The target is a Rieske-type protein from Halobacteria, possibly a single domain of a larger chain. The site combines strand residues, including D84, W85 and K86, with loops bearing H45, I64, V70, H83 and T97.

Target sequence: MTKHTVASVDEIPEGEVMGVEVDGIEIAIVNIGGEFYGIQNVCLHRRQRLHTATQERINEEDCITEGPGVINQEECWMTCPGHDWKFDLKTGENPATGKRMRTFEVSTEDNEIQVEI

The starting binder, a 90-residue miniprotein: GRRNRGLSRRFIRRLRRFYRIVARRFGLNEDDFEDFLDDNDFEDEADAFMDLQHFALKQLVRSGLATVESRLAASDEFESIYRKVFIDNQ

All structures and outcomes here are computed, with binding judged from modelled complexes rather than measured. Every mutation is in the binder, and each variant is built on and compared with the incumbent, the best design so far. The starting design has no reliable pose on the target.

What does V68I do in helix 4, where the valine has no contacts that can be trusted? The variant underperforms in silico. It still lacks a reliable pose, so the structure offers no explanation.

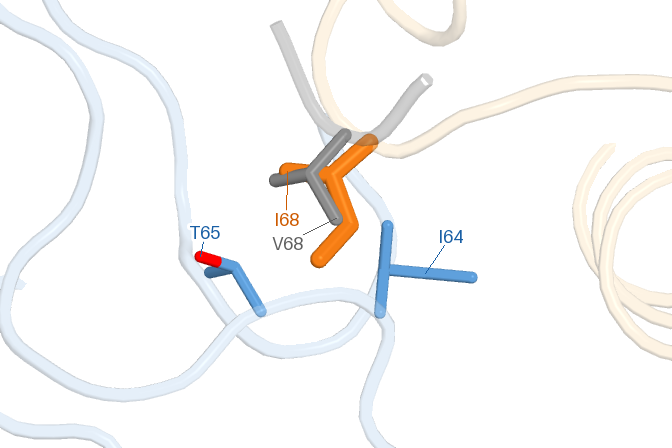
V68I near target I64 and T65, with the old side chain gray, the new one orange and target residues blue. In every panel, a dashed line is a polar contact in that particular model; only those that persist from model to model count as bonds in the text.

What about D47I and L57I in helix 3 with S75I in helix 4, all likewise without known contacts? Predicted binding is stronger, and this variant becomes the incumbent. A pose emerges in which I47 packs against target H45 and W85, I57 grazes target I64, and I75 rests on target D84. The added nonpolar surface may help the helices settle, though no single mutation can be credited.

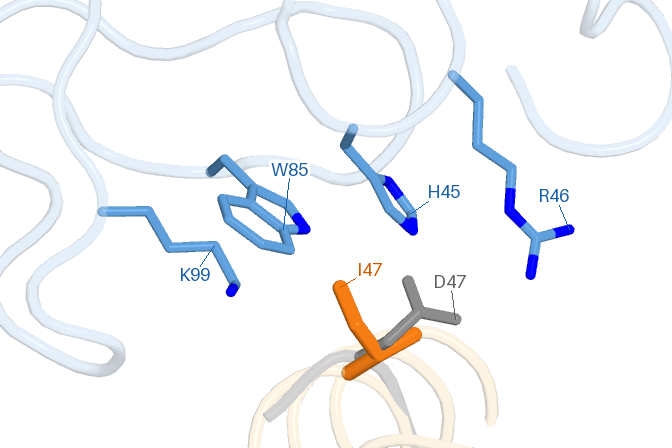
D47I with target H45, R46, W85 and K99.

Binder H54, in helix 3, hydrogen-bonds to the backbone of target D62 and packs on target D62, I64 and H83. How does H54S fare? It comes out behind in the prediction. The pose becomes uncertain, suggesting that the histidine's contacts help steady this particular design.

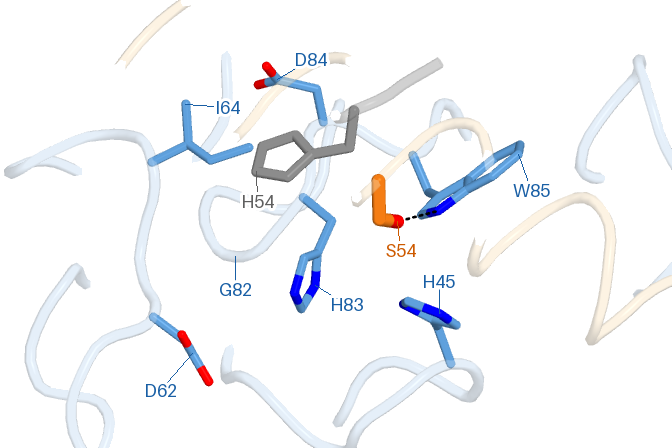
H54S with target D62, I64, H83 and W85.

What if the same histidine becomes a larger aromatic, H54Y, along with S80D at a helix 4 position lacking steady target contact? Predicted binding is weaker. No dependable pose remains; tyrosine may fit poorly, but the added charge could also matter.

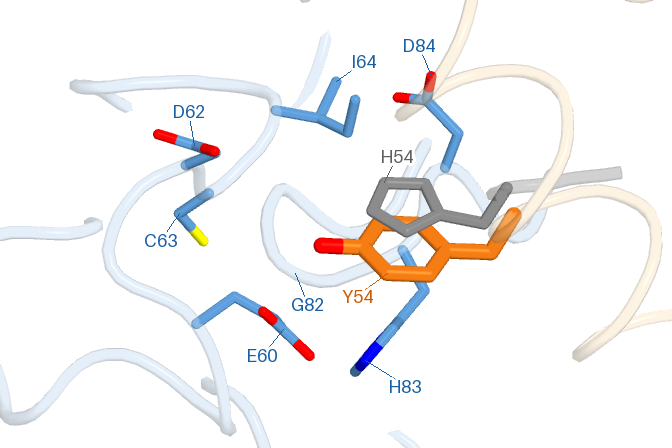
H54Y with target D62, I64 and H83.

Binder V68 now brushes target I64, so what comes of V68L? This variant underperforms in silico. It cannot be placed with confidence, perhaps because leucine's longer shape suits the position less well than valine's.

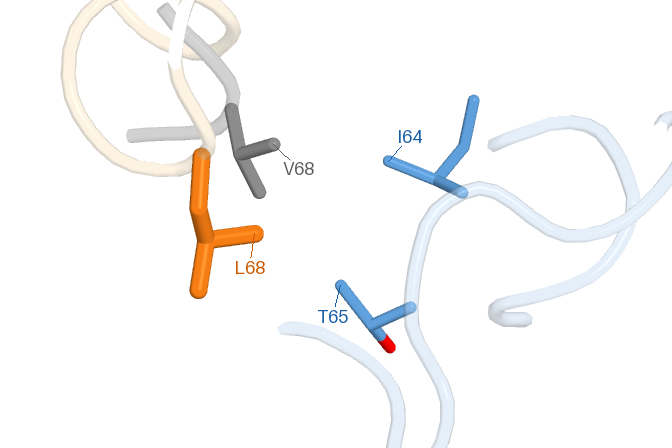
V68L with target I64 and T65.

How does H54Y do alongside I75S, replacing both the histidine on target D62, I64 and H83 and the isoleucine on target D84? The pair falls behind in the prediction. Again the pose is uncertain. Both tyrosine variants lose ground, but neither isolates its effect.

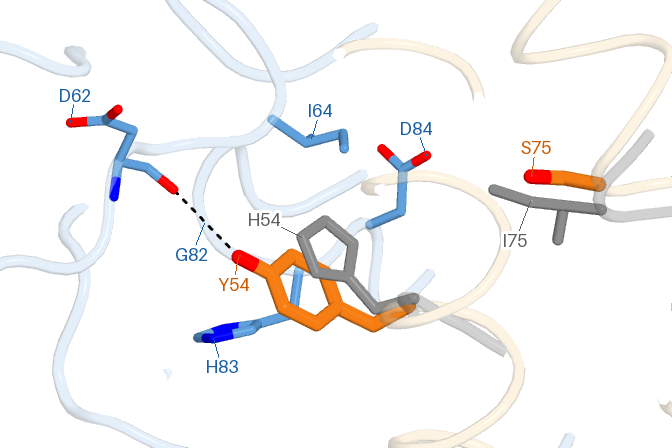
H54Y and I75S with target D62, I64, H83 and D84.

Do D41Y in a loop and F78M in helix 4 matter, when neither original residue steadily touches the target? The variant outperforms the incumbent in silico and replaces it. Neither new side chain makes steady contact, and binder E79 loses a salt bridge to target K86. The contacts do not explain the gain.

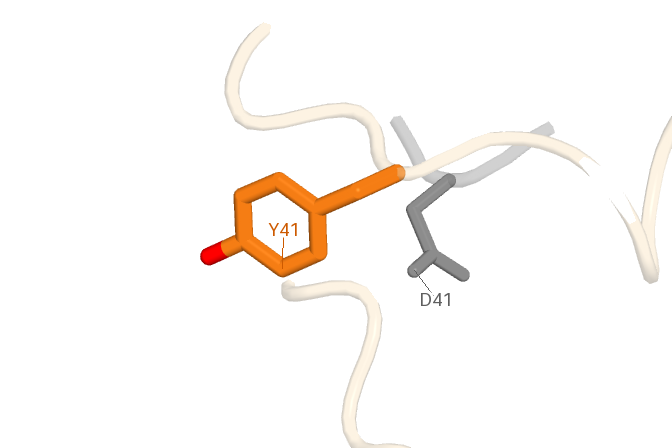
D41Y, with no target residue close enough to draw.

Binder M50 packs on target W85 and T97, H54 still meets target D62, I64 and H83, and E79 grazes target A96. What follows from M50W, H54S and E79I together? Predicted binding is much weaker. W50 spreads over target L44, H45, W85, F87 and K99 and hydrogen-bonds to target N94 and T97. Binder S54 hydrogen-bonds to target W85, while I79 packs on target A96. But the pose shifts, and binder I47, K58 and R71 lose contacts with target W85, D62 and D84, respectively. The bulky tryptophan may gain its contacts by displacing the rest of the interface.

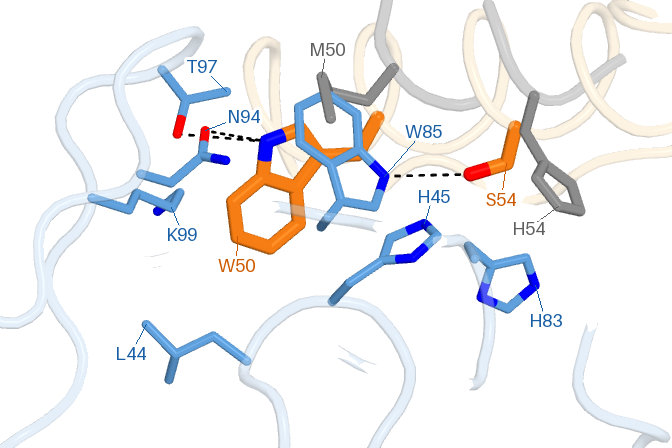
M50W and H54S with target L44, H45, H83, W85, N94 and T97.

What happens when K58N removes a helix 3 lysine that forms a salt bridge with target D62? The variant comes out behind in the prediction. N58 hydrogen-bonds to target D62 and the backbone of target E61 and C63, while binder H54 loses its backbone hydrogen bond. Neutral bonds may be a poor trade for a positive charge beside this acidic loop.

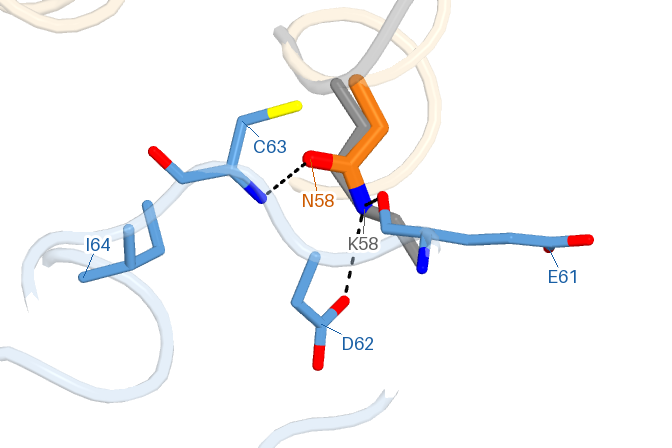
K58N with target E61, D62 and C63.

Binder A46 sits against target T97, and R71 packs on target I64 and forms a salt bridge with target D84. Where do A46V and R71Q lead? They underperform by a wide margin in silico. The pose is no longer reliable, which could reflect crowding at binder position 46, the lost charge pair, or both.

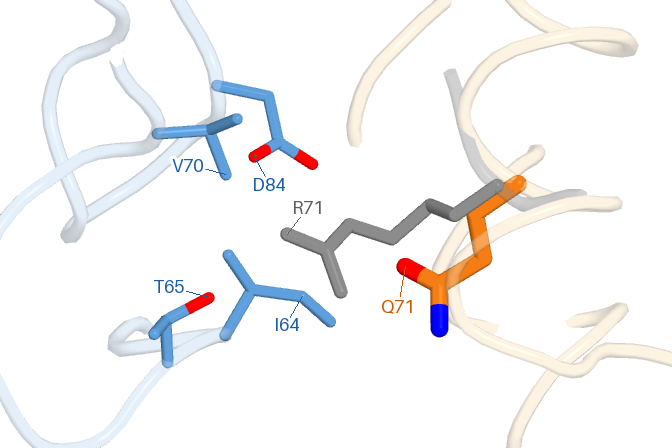
R71Q overlaid on the earlier design's pose, with target I64, T65, V70 and D84.

And the smaller residues of A46G and E79S, where alanine rests on target T97 and glutamate grazes target A96? Predicted binding weakens. The pose shifts, with G46 only brushing target K99 and S79 packing on target A96. Binder F49 gains target W85 and T97, but M50 loses that threonine. Glycine may loosen helix 3, although the mutations are not tested separately.

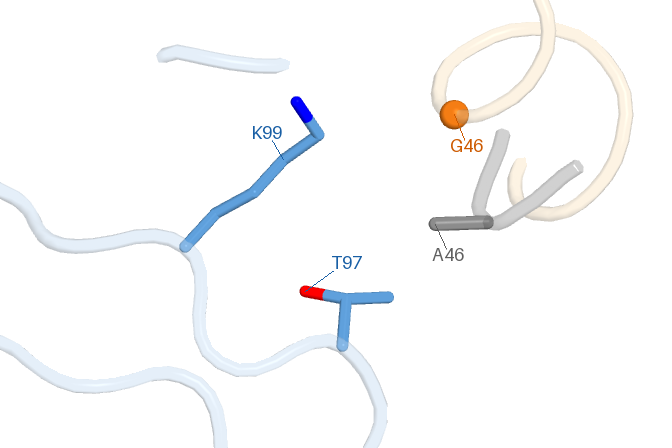
A46G with target T97 and K99.

What is the effect of L72R, at a helix 4 leucine that packs on target V70? It lands far behind in the prediction. No trustworthy pose survives. A charged side chain probably suits this nonpolar contact badly, and nearby target K86 may repel it.

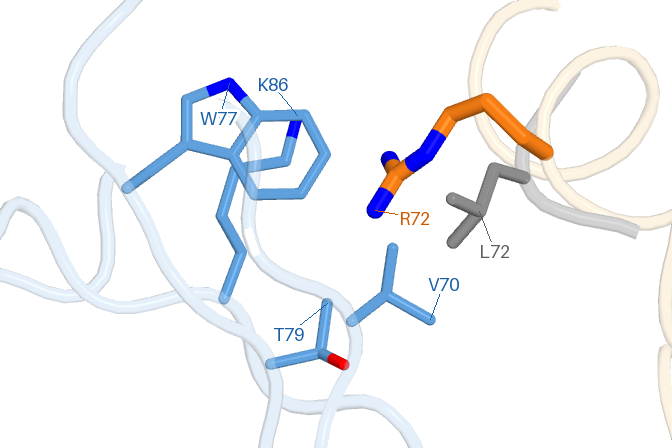
L72R overlaid on the earlier design's pose, with target V70, W77, T79 and K86.

In helix 3, M50 lies on target W85 and T97, K58 pairs with target D62, and V61 skims target I64. How do M50E, K58V and V61G fare? Predicted binding is far weaker. The binder has no dependable placement. Putting charge into a packing contact, removing a salt bridge and adding a flexible glycine could each contribute.

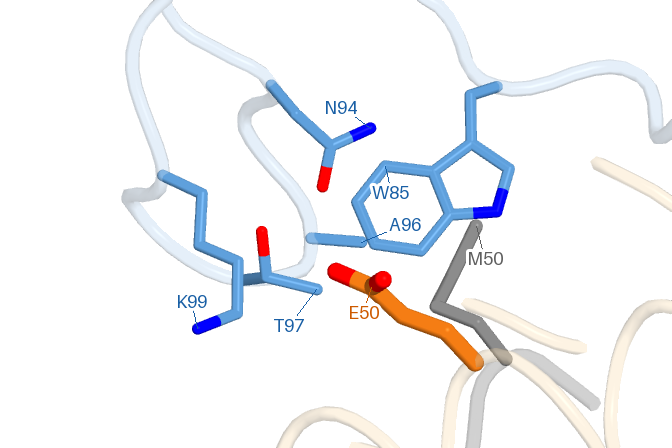
M50E overlaid on the earlier design's pose, with target W85, T97 and K99.

What does H54S alone do in the present incumbent, whose histidine bonds to the backbone of target D62 and packs on target I64 and H83? It outperforms by a large margin in silico and becomes the incumbent. S54 packs on target H83 and hydrogen-bonds to target W85. Binder F49 gains target W85 and T97, and A46 gains target K99, although I47 leaves target W85 and K58 parts from target D62. The small serine may let helix 3 seat better.

The same mutation lost ground before D41Y and F78M were present, so its value depends on its background. This result also points to M50W, E79I or both as the trouble in their shared variant with H54S.

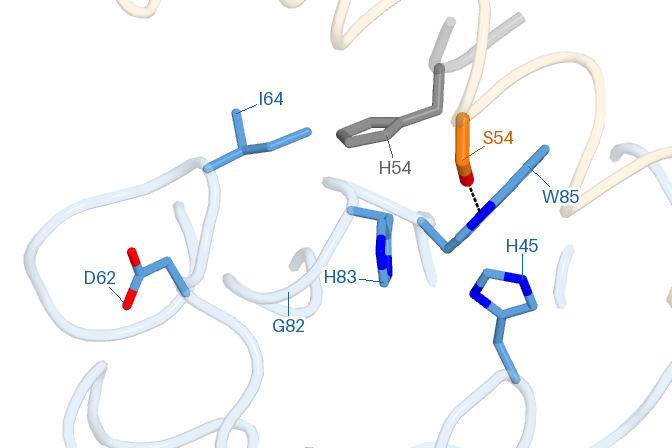
H54S with target H45, D62, H83 and W85.

Does F18L make a difference in helix 1, where the phenylalanine has no steady target contact? The variant comes out far behind in the prediction. L18 makes no steady contact either, yet the pose shifts: binder F49 leaves target W85, and M50 leaves target L44 and H45, while other contacts form. The phenylalanine may support the fold that positions helix 3.

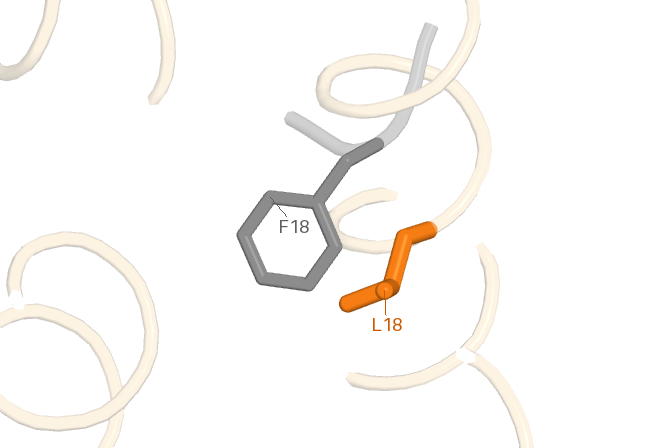
F18L, with no target residue within drawing range.

What of A56G, at a helix 3 position without steady target contact, combined with V68L, whose valine now packs on target V70? Predicted binding is much weaker. L68 still packs on target V70 and G56 makes no steady contact, so the contacts leave the drop unexplained. Glycine may destabilize the helix, and leucine already underperformed on its own in an earlier design.

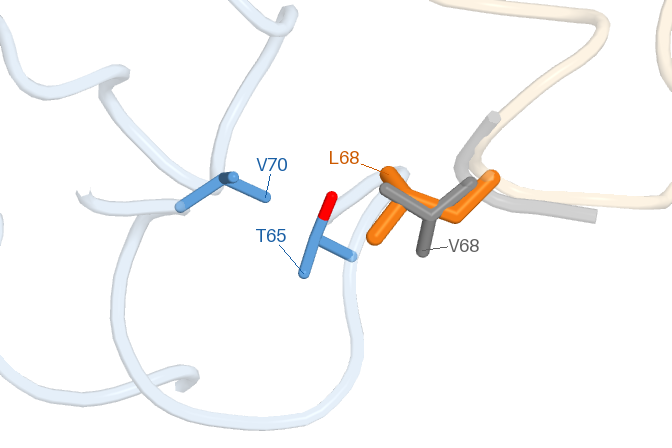
V68L with target T65 and V70.

How does A56G fare with E77A and D88L in helix 4, when none of these positions steadily contacts the target? The variant badly underperforms in silico. Its pose is unreliable. Glycine at 56 is common to this setback and the previous one, but is never tested alone.

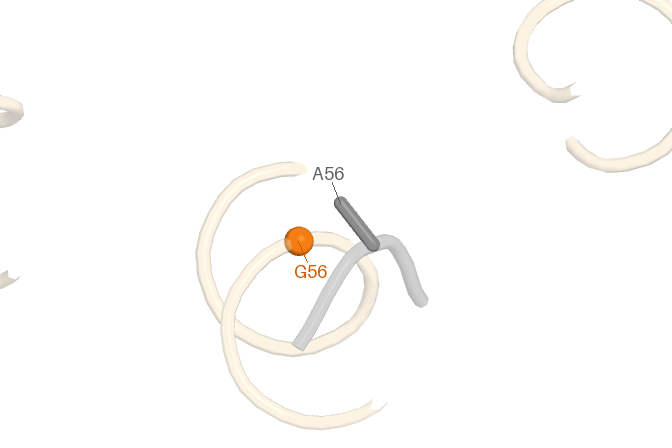
A56G, with no target residue near enough to show.

What about L28I in a loop, S63L in helix 3 and V85M in helix 4, again replacing residues with no steady target contact? They finish well behind in the prediction. The new side chains also stay off the target, but binder F49 loses target W85 and T97, and M50 loses target L44. New hydrogen bonds from binder S54 and K58 to the target backbone apparently do not compensate. Altered packing within the binder may be responsible.

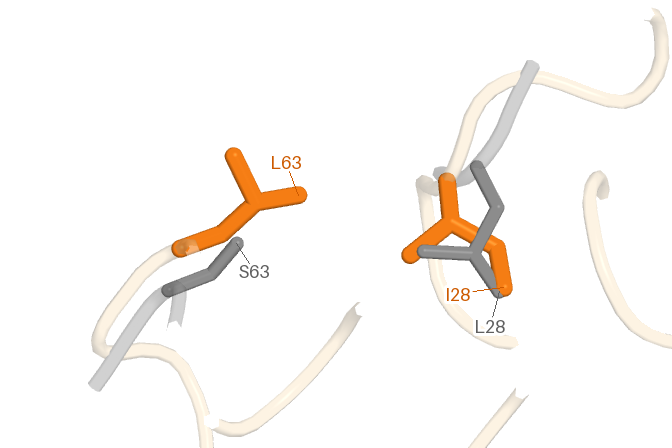
L28I and S63L, with the old binder overlaid on the new pose and no target residue close enough to draw.

The best design overall carries D41Y, D47I, H54S, L57I, S75I and F78M. It has a confidently modelled interface and far stronger predicted binding than the start.

Its sequence: GRRNRGLSRRFIRRLRRFYRIVARRFGLNEDDFEDFLDDNYFEDEAIAFMDLQSFAIKQLVRSGLATVESRLAAIDEMESIYRKVFIDNQ

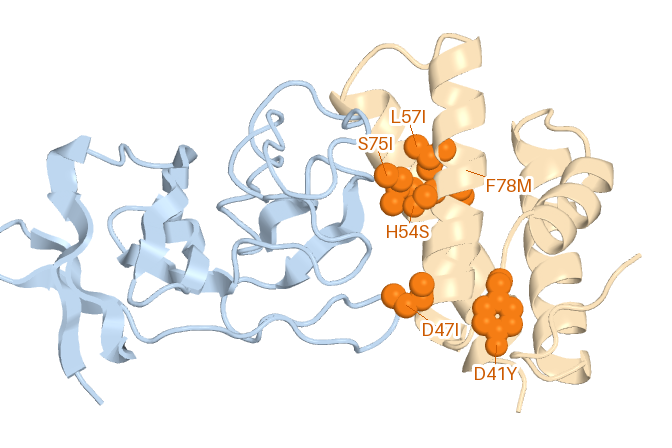
The final complex, with the target pale blue, the binder pale orange and side chains that differ from the start as orange spheres.

The predictions favor a binder that lays helix 3 across target W85 and T97. Aromatic F49 and flexible, nonpolar M50 cover that patch, with M50 also reaching target L44 and H45, while small A46 and nonpolar I47 meet target K99. With Y41 and M78 present, a small hydrogen-bonding serine at 54 is preferred beside target H83 and W85. Helix 4 supplies nonpolar V68 and L72 against target V70, and I75 against target D84.

Complementary charges surround this packing in the model: binder D44, D51 and D76 pair with target K99, R46 and K86, and binder K58 and R71 with target E61 and D84, respectively. Of these pairings, only the lysine at 58 is probed by a single mutation.

The predictions disfavor arginine at binder position 72, isoleucine or leucine at 68, loss of the charge at 58, and leucine in place of F18 away from the interface. Less certainly, because they appear only in combinations, they argue against tryptophan or glutamate at 50, tyrosine at 54, glutamine at 71 and glycine within helix 3.